# Substitutions in a nanobody against a ProQ/FinO domain-containing protein

The target is a ProQ/FinO domain-containing protein from the Sinorhizobium/Ensifer group.

Target sequence: MGQKPATTKFSRKNSSPVLAREREVAKTEAINTLLTRSIAILPAKLGDPIRPFALGLWNDIRPLLKPEISVTALRKAMATYVHSRSYQIAVARPGSFRHDINGEPVEPVSDADRLDALKKHESFKEGDGLSRPEPAAPAPLSKTEAIRLSLLRRKETRR

Starting nanobody, numbered sequentially along the chain: EVQLVESGGGLVQAGDSLRLSCTASGRTSSNLNMAWFRQAPGKEREFVSVILRKRGSTDYADSVRGRFSISADSAKNTVYLQMNSLKPEDTAVYYCAVLRPGSAYPLSDLAAYAHWGQGTQVTVSS

Predicted structure:
């Protein structure tokens, strides 16, 4: 008999993670094939979460580059992934944080970086007639809404 | 196996300070990422602060930023919440929690956290 038998409290507390689609998986596969091993921070299949990179993560990935592959190829593959709409959405979310090469959290995304990612996301909408990348599932995870409501506030003072 | 015990709660007057502590015991790592949440009667549990131990980075809810400070004892799996300039609206049960390894949920989201303490009551009278 739990302590919450009373009301069905619907805490709209969660914003679902941004999940990788086919295009993100293709981009991260392009990165992983350049490396001597796959790295855990990159989504490997549909539905894996997109994790923002730690500042300076390049220094951790670069040593894994296969000796026959140019640094330029790695830089391009990484840029293609981090400039994707889904990645920018993941950075822009309220409460987002950055991860090391093993997918472990290391620091929050700064407010400035979240705003920059939001502006880049808006740029995708303005700059193309192409199909926009699909954002994460249609849950209530609009990054702008989340930012404005980032307080997770509980509303009513009922007492 | 991880057990979290909060302490330091109590009754204080508006404007006072209070320091909460949370100790993790059992099968633990020195790099546990820990957070404080709070829940006022009849309200949903809400994020207060988090510390990410690998680099010592912190984050706070806007409602407490500048008044509350989270810190950790590097020799123990203990985190502290220093609460200054307390207001009646800070009255709540305060819970500590451990961030799930590999979580992609926002730091402010309850779903990001696995282990929870039993809570300690903080009451701020006007």
């Amino acid at each position: 008999m739990g302590q919450k038998p009373a009301t069905t409290k619907f805490s709209r507390k969660n914003s679902s993670p941004v999940l990788a689609r086919e295009r993100e998986v293709a981009k991260t596969e392009a990165i992983n094939t350049l490396l001597t091993r796959s790295i855990a921070i990159l989504p490997a299949k549909l539905g894996d979460p997109i994790r923002p990179f730690a500042l300076g993560l390049w220094n951790d990935i670069r040593p894994l580059l296969k000796p026959e592959i140019s640094v330029t190829a790695l830089r391009k593959a990484m840029a293609t992934y981090v400039h994707s709409r889904s990645y920018q959405i993941a950075v822009a979310r309220p409460g987002s944080f950055r991860h090391d090469i093993n997918g472990e959290p290391v620091e929050p995304v700064s407010d400035a970086d979240r705003l920059d990612a939001l502006k880049k996301h808006e740029s995708f909408k303005e700059g193309d007639g192409l199909s926009r990348p699909e954002p994460a599932a249609p849950a209530p995870l609009s990054k702008t809404e989340a930012i404005r409501l980032s307080l997770l506030r509980r509303k009513e003072t009922r007492r | 196996e991880v057990q979290l015990v909060e302490s330091g709660g109590g009754l204080v007057q508006a404007g006072d300070s209070l320091r909460l502590s949370c100790t993790a015991s059992g099968r633990t790592s020195s790099n546990l990422n820990m957070a404080w949440f709070r829940q006022a009667p009849g309200k949903e549990r809400e994020f207060v602060s988090v510390i990410l131990r690998k680099r010592g980075s912190t984050d706070y809810a806007d409602s407490v930023r500048g008044r509350f400070s989270i810190s950790a004892d590097s020799a123990k799996n203990t985190v502290y919440l220093q609460m200054n300039s307390l207001k009646p609206e800070d009255t709540a049960v305060y819970y500590c929690a451990v961030l799930r390894p590999g979580s992609a949920y926002p730091l402010s989201d309850l779903a990001a956290y696995a282990h929870w303490g039993q809570g300690t009551q903080v009451t701020v009278s006007s």

All structures and outcomes here are computed predictions, untested by experiment.

## 1. L99->E

Predicted binding deteriorates after L99->E. In the starting design, this CDR3 leucine packs on target P105, but with glutamate the binder has no reliable pose. A charged carboxylate is probably a poor partner for the nonpolar proline ring. L99 stays.

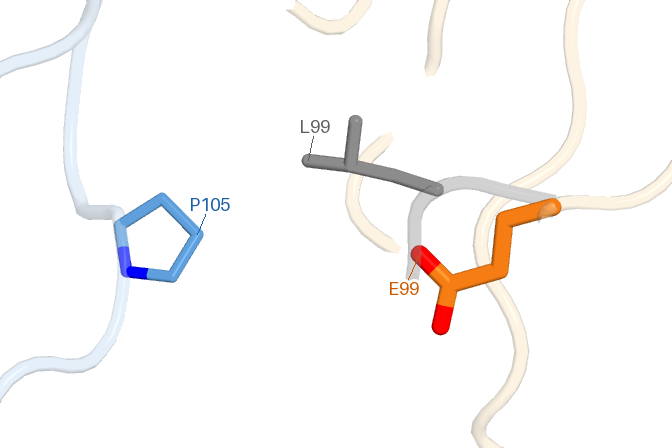
L99->E beside target P105, with the old side chain in gray, the new one in orange and target residues in blue. The close-ups each come from a single predicted structure, whose polar contacts are dashed; the text counts only contacts that most of the models share.

## 2. P106->K

In this binder, P106->K does not appreciably alter predicted binding. The CDR3 proline rests on target G95. In a shifted pose, lysine keeps that contact, reaches target P94 and hydrogen-bonds to the backbone of target N14, while binder R55 gains a hydrogen bond to the backbone of target L55. The cost of ordering a flexible lysine may cancel these additions, and the substitution is not kept.

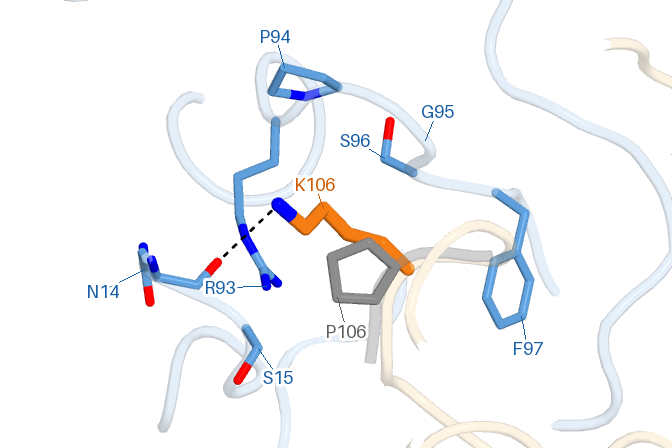
P106->K with target N14, P94, G95 and their neighbours.

## 3. A104->M

After A104->M, the binder is expected to lose affinity relative to the starting design. The CDR3 alanine sits against target P17 and P49, whereas the methionine variant cannot be placed with confidence. The space by these prolines may fit little more than a methyl group.

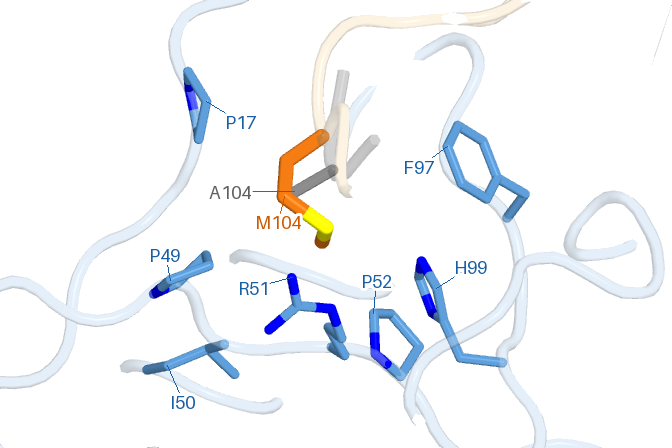
A104->M among target residues including P17, P49 and R51.

## 4. R55->H

Once R55->H is made, the binder is predicted to grip more loosely than the starting design. The CDR2 arginine packs on target V106 and forms a salt bridge with target E107. Histidine, shorter and mostly neutral, probably cannot sustain that pairing, and no dependable pose emerges.

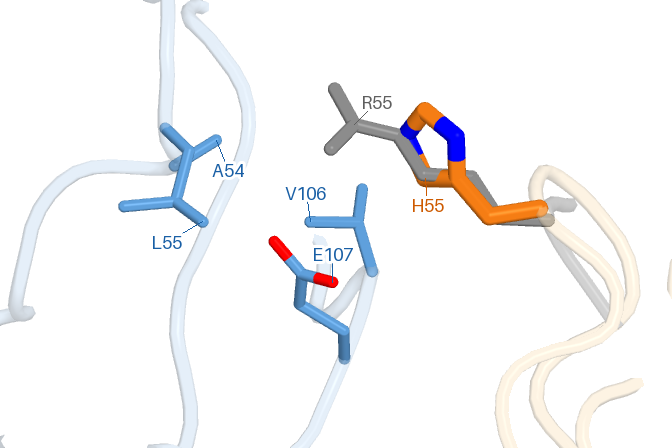
R55->H with target A54, L55, V106 and E107.

## 5. D59->I

Modelled binding worsens after D59->I. The CDR2 aspartate lies against target P108. Isoleucine might seem a natural partner for proline, yet it leaves the binder's placement uncertain, and the packing contact alone does not explain the loss.

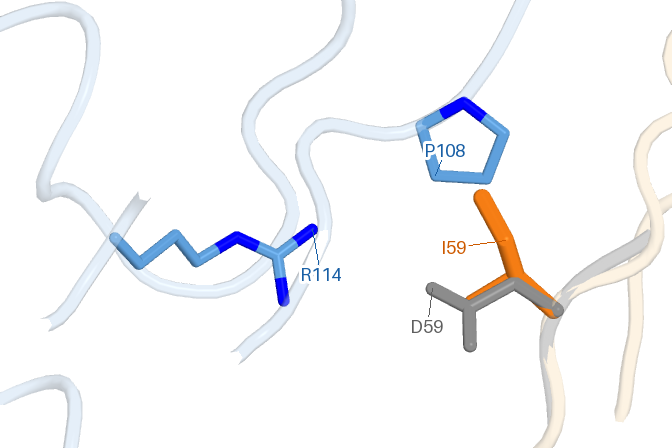
D59->I laid onto the earlier design's pose, near target P108 and R114.

## 6. L52->M

L52->M reduces predicted binding. The CDR2 leucine packs along target P105, V106 and E107, where a loop runs into a strand. The variant has no well-defined pose, perhaps because the longer methionine needs more room than this stretch offers.

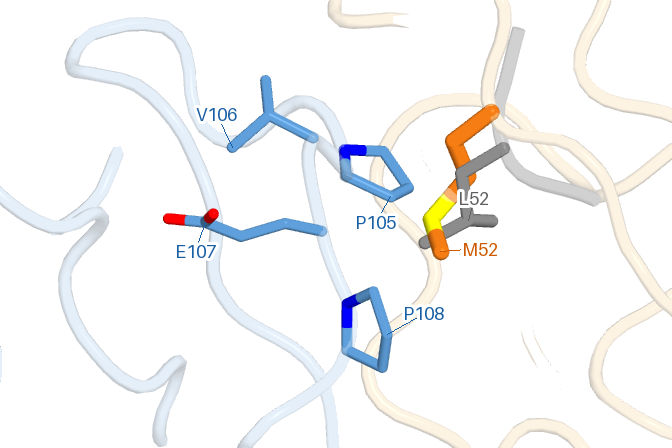
L52->M alongside target P105 through P108.

## 7. S103->Y

After S103->Y, computed affinity falls below that of the starting design. The CDR3 serine only grazes target F97 and H99. Tyrosine could in principle stack with those rings, but no convincing complex results, suggesting that the loop cannot accommodate its bulk here.

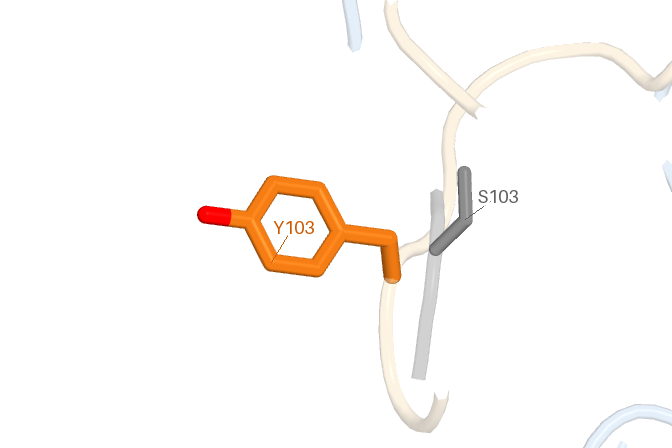
S103->Y, with no target residue close enough to be drawn.

## 8. S57->R

With S57->R, the binder is expected to hold the target more loosely than the starting design does. The CDR2 serine packs on target E107. Although arginine offers a complementary charge, the variant finds no reliable pose, possibly because the side chain is too large for such a close approach.

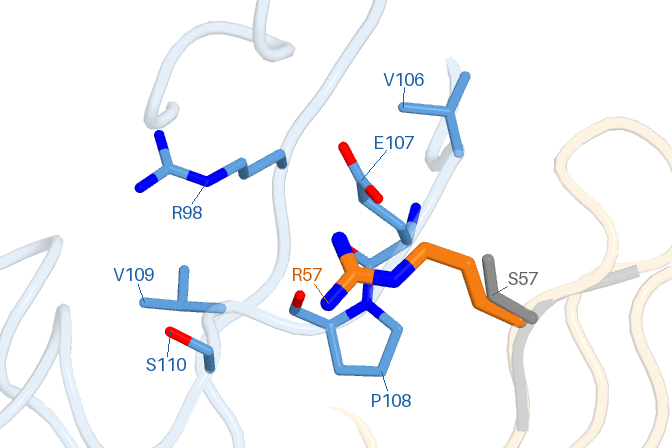
S57->R laid onto the earlier design's pose, near target R98 and V106 through S110.

## 9. S57->V

Predicted binding deteriorates after S57->V. Where serine lies against target E107, valine leaves the complex unresolved. Taken with the arginine variant, this suggests that the spot beside the glutamate suits a side chain that is both small and polar.

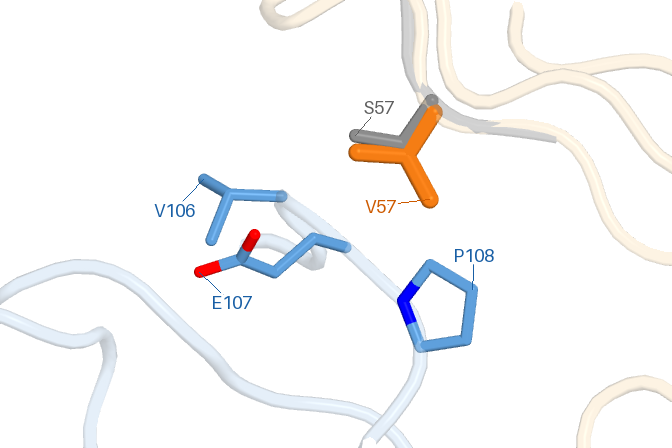
S57->V laid onto the earlier design's pose, beside target V106, E107 and P108.

## 10. K54->L

In this binder, K54->L reduces modelled binding. The CDR2 lysine forms a salt bridge with target D100, which uncharged leucine cannot replace. Losing that pair plausibly explains why the variant has no settled placement.

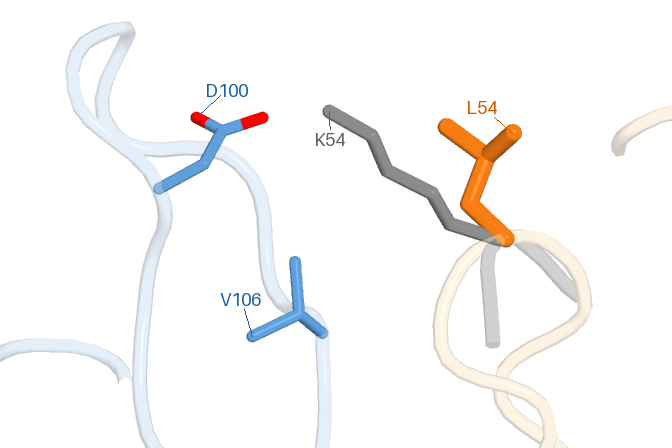
K54->L laid onto the earlier design's pose, with target D100 and V106.

## 11. A104->L

After A104->L, the binder shows a predicted loss in affinity relative to the starting design. Alanine's fit against target P17 and P49 gives way to an uncertain pose. Leucine and methionine are both hydrophobic, so their shared problem is probably size.

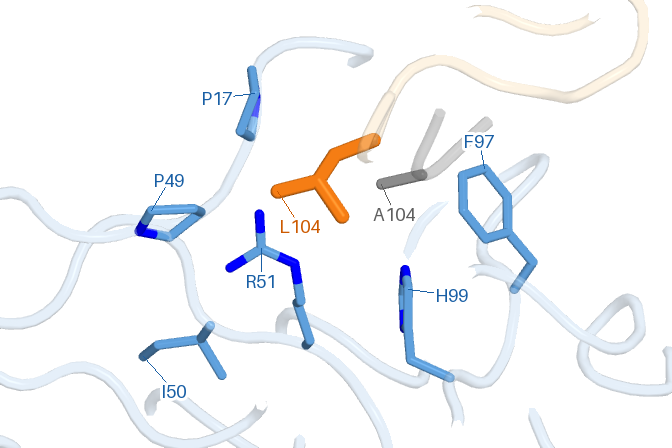
A104->L among target residues including P17, P49 and F97.

## 12. Y105->M

Once Y105->M is made, the computed grip is looser than the starting design's. The CDR3 tyrosine lies across target loop residues S15, S16 and P17, while methionine yields no trustworthy pose. A flexible chain may be a poor replacement for a broad, flat ring.

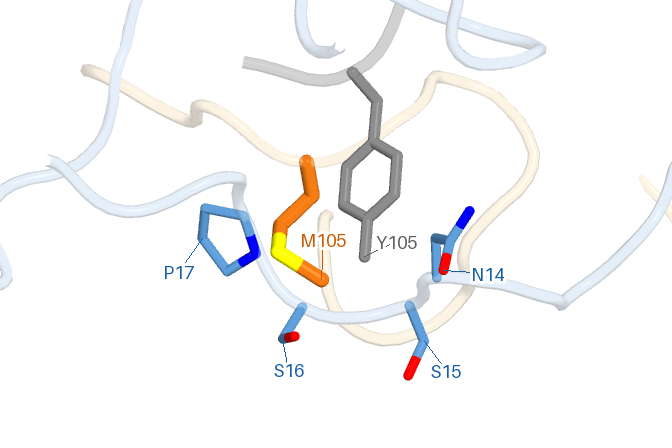
Y105->M beside target N14 through P17.

## 13. P106->A

Predicted binding improves after P106->A. Alanine packs on target G95 just as proline does, so that contact does not explain the gain, but the pose shifts. Removing proline's backbone constraint may let CDR3 settle better, without the long, charged side chain that lysine brings. This variant becomes the best design so far.

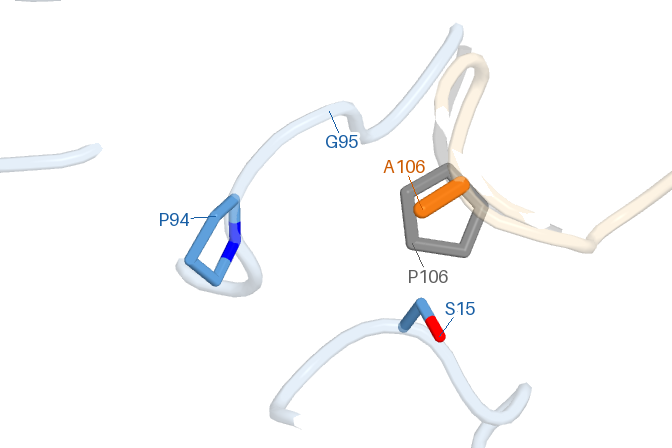
P106->A with target S15, P94 and G95.

## 14. G102->S

In the binder carrying A106, G102->S sharply reduces predicted binding. The backbone of this CDR3 glycine hydrogen-bonds to target R51 and E104, and with serine the binder cannot be reliably positioned. Those bonds may need a backbone shape or closeness that only glycine allows. G102 stays.

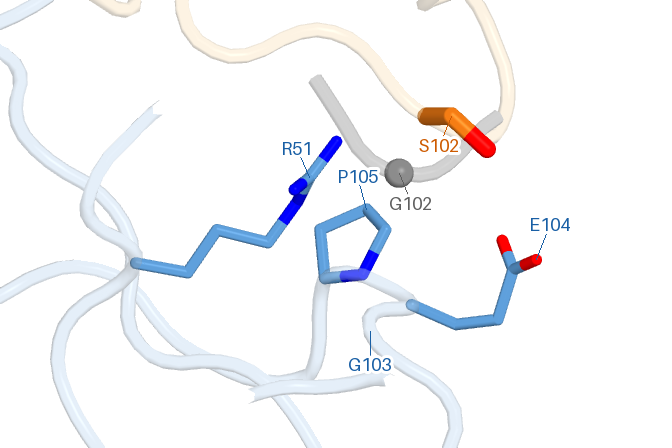
G102->S with target R51, G103, E104 and P105.

## 15. L107->F

After L107->F, the binder shows a large predicted gain in affinity over the best design so far. The CDR3 leucine makes a backbone-to-backbone hydrogen bond with target G95 and packs on target F97. Phenylalanine keeps both and adds packing on target G95 and P108. Its ring probably covers this largely nonpolar patch more fully. F107 is carried forward with A106.

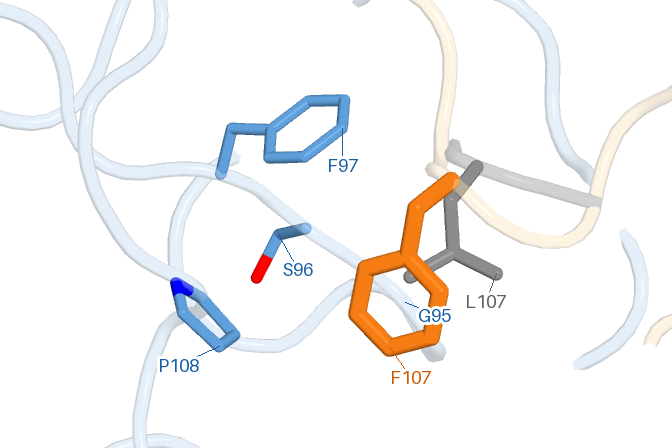
L107->F with target G95, S96, F97 and P108.

## 16. L52->A

Once L52->A is made, the binder is predicted to grip more tightly than the best design so far. Leucine at this stage packs on target F97, V106 and E107, whereas alanine touches only V106. Elsewhere, binder A104 gains packing on target R51, and binder D59 gains a salt bridge with target R114, though it also nears the like-charged target D111. A smaller side chain may let the surrounding surfaces close together, which also fits the loss with methionine. A52 is kept.

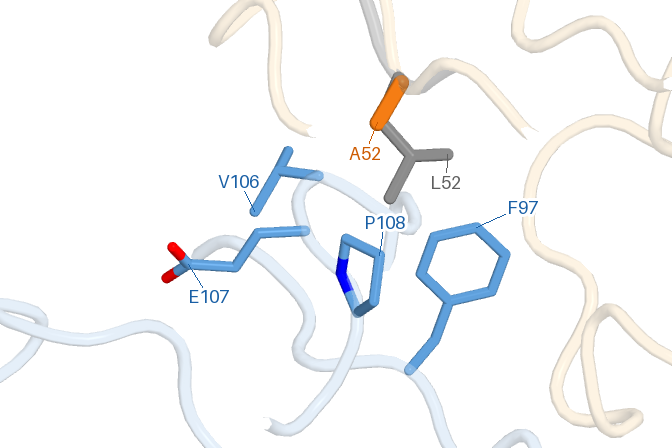
L52->A with the old binder laid onto the new pose, beside target F97, V106, E107 and P108.

## 17. N33->F

Predicted binding deteriorates greatly after N33->F. The CDR1 asparagine hydrogen-bonds to the backbone of target P105. Phenylalanine instead packs on target F97, P105, V106 and E107, and binder S57 gains a hydrogen bond to target E107.

However, binder A52 loses its packing on target V106, binder K54 its salt bridge with target D100, and binder R55 its hydrogen bond to the backbone of target L55. The ring seems to win its contacts by displacing CDR2. N33 stays.

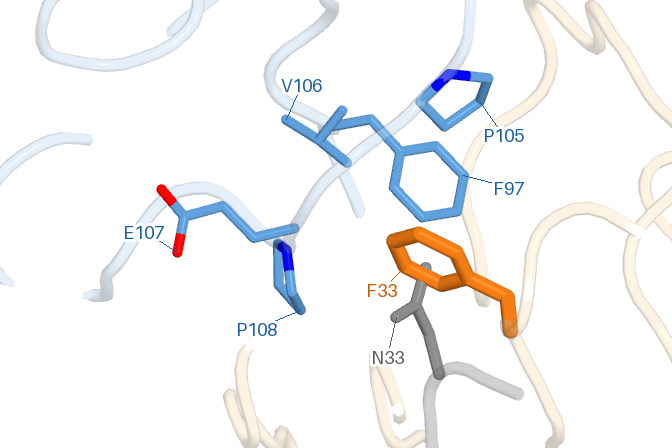
N33->F with target F97 and P105 through P108.

## The resulting design and what the target favors

The best design overall carries L52->A + P106->A + L107->F and is predicted to bind far better than the starting nanobody.

Final sequence: EVQLVESGGGLVQAGDSLRLSCTASGRTSSNLNMAWFRQAPGKEREFVSVIARKRGSTDYADSVRGRFSISADSAKNTVYLQMNSLKPEDTAVYYCAVLRPGSAYAFSDLAAYAHWGQGTQVTVSS

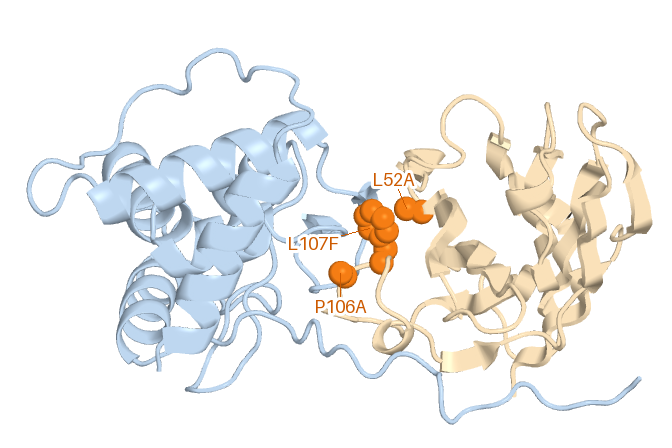
The final complex, with the target in pale blue, the binder in pale orange and the substituted side chains A52, A106 and F107 as orange spheres.

The predictions favor a binder that covers target G95 to F97 and P105 to P108, with polar contacts around that patch. In CDR3, they favor an aromatic ring at 107 against target F97 and P108, a nonpolar leucine at 99 against target F97 and P105, and tyrosine at 105 over target S15 and P17. Small residues matter too: glycine at binder position 102, serine at 57 and 103, and alanine at 52, 104 and 106.

In CDR2, the favored charges pair binder K54, R55 and D59 with target D100, E107 and R114, respectively, while N33 in CDR1 supplies a hydrogen bond to the target backbone. The predictions argue against removing those charges, placing an acid at binder position 99, or adding bulk at binder positions 33, 57 and 102 to 104. Extra packing appears to help only where it leaves the neighbouring interactions intact.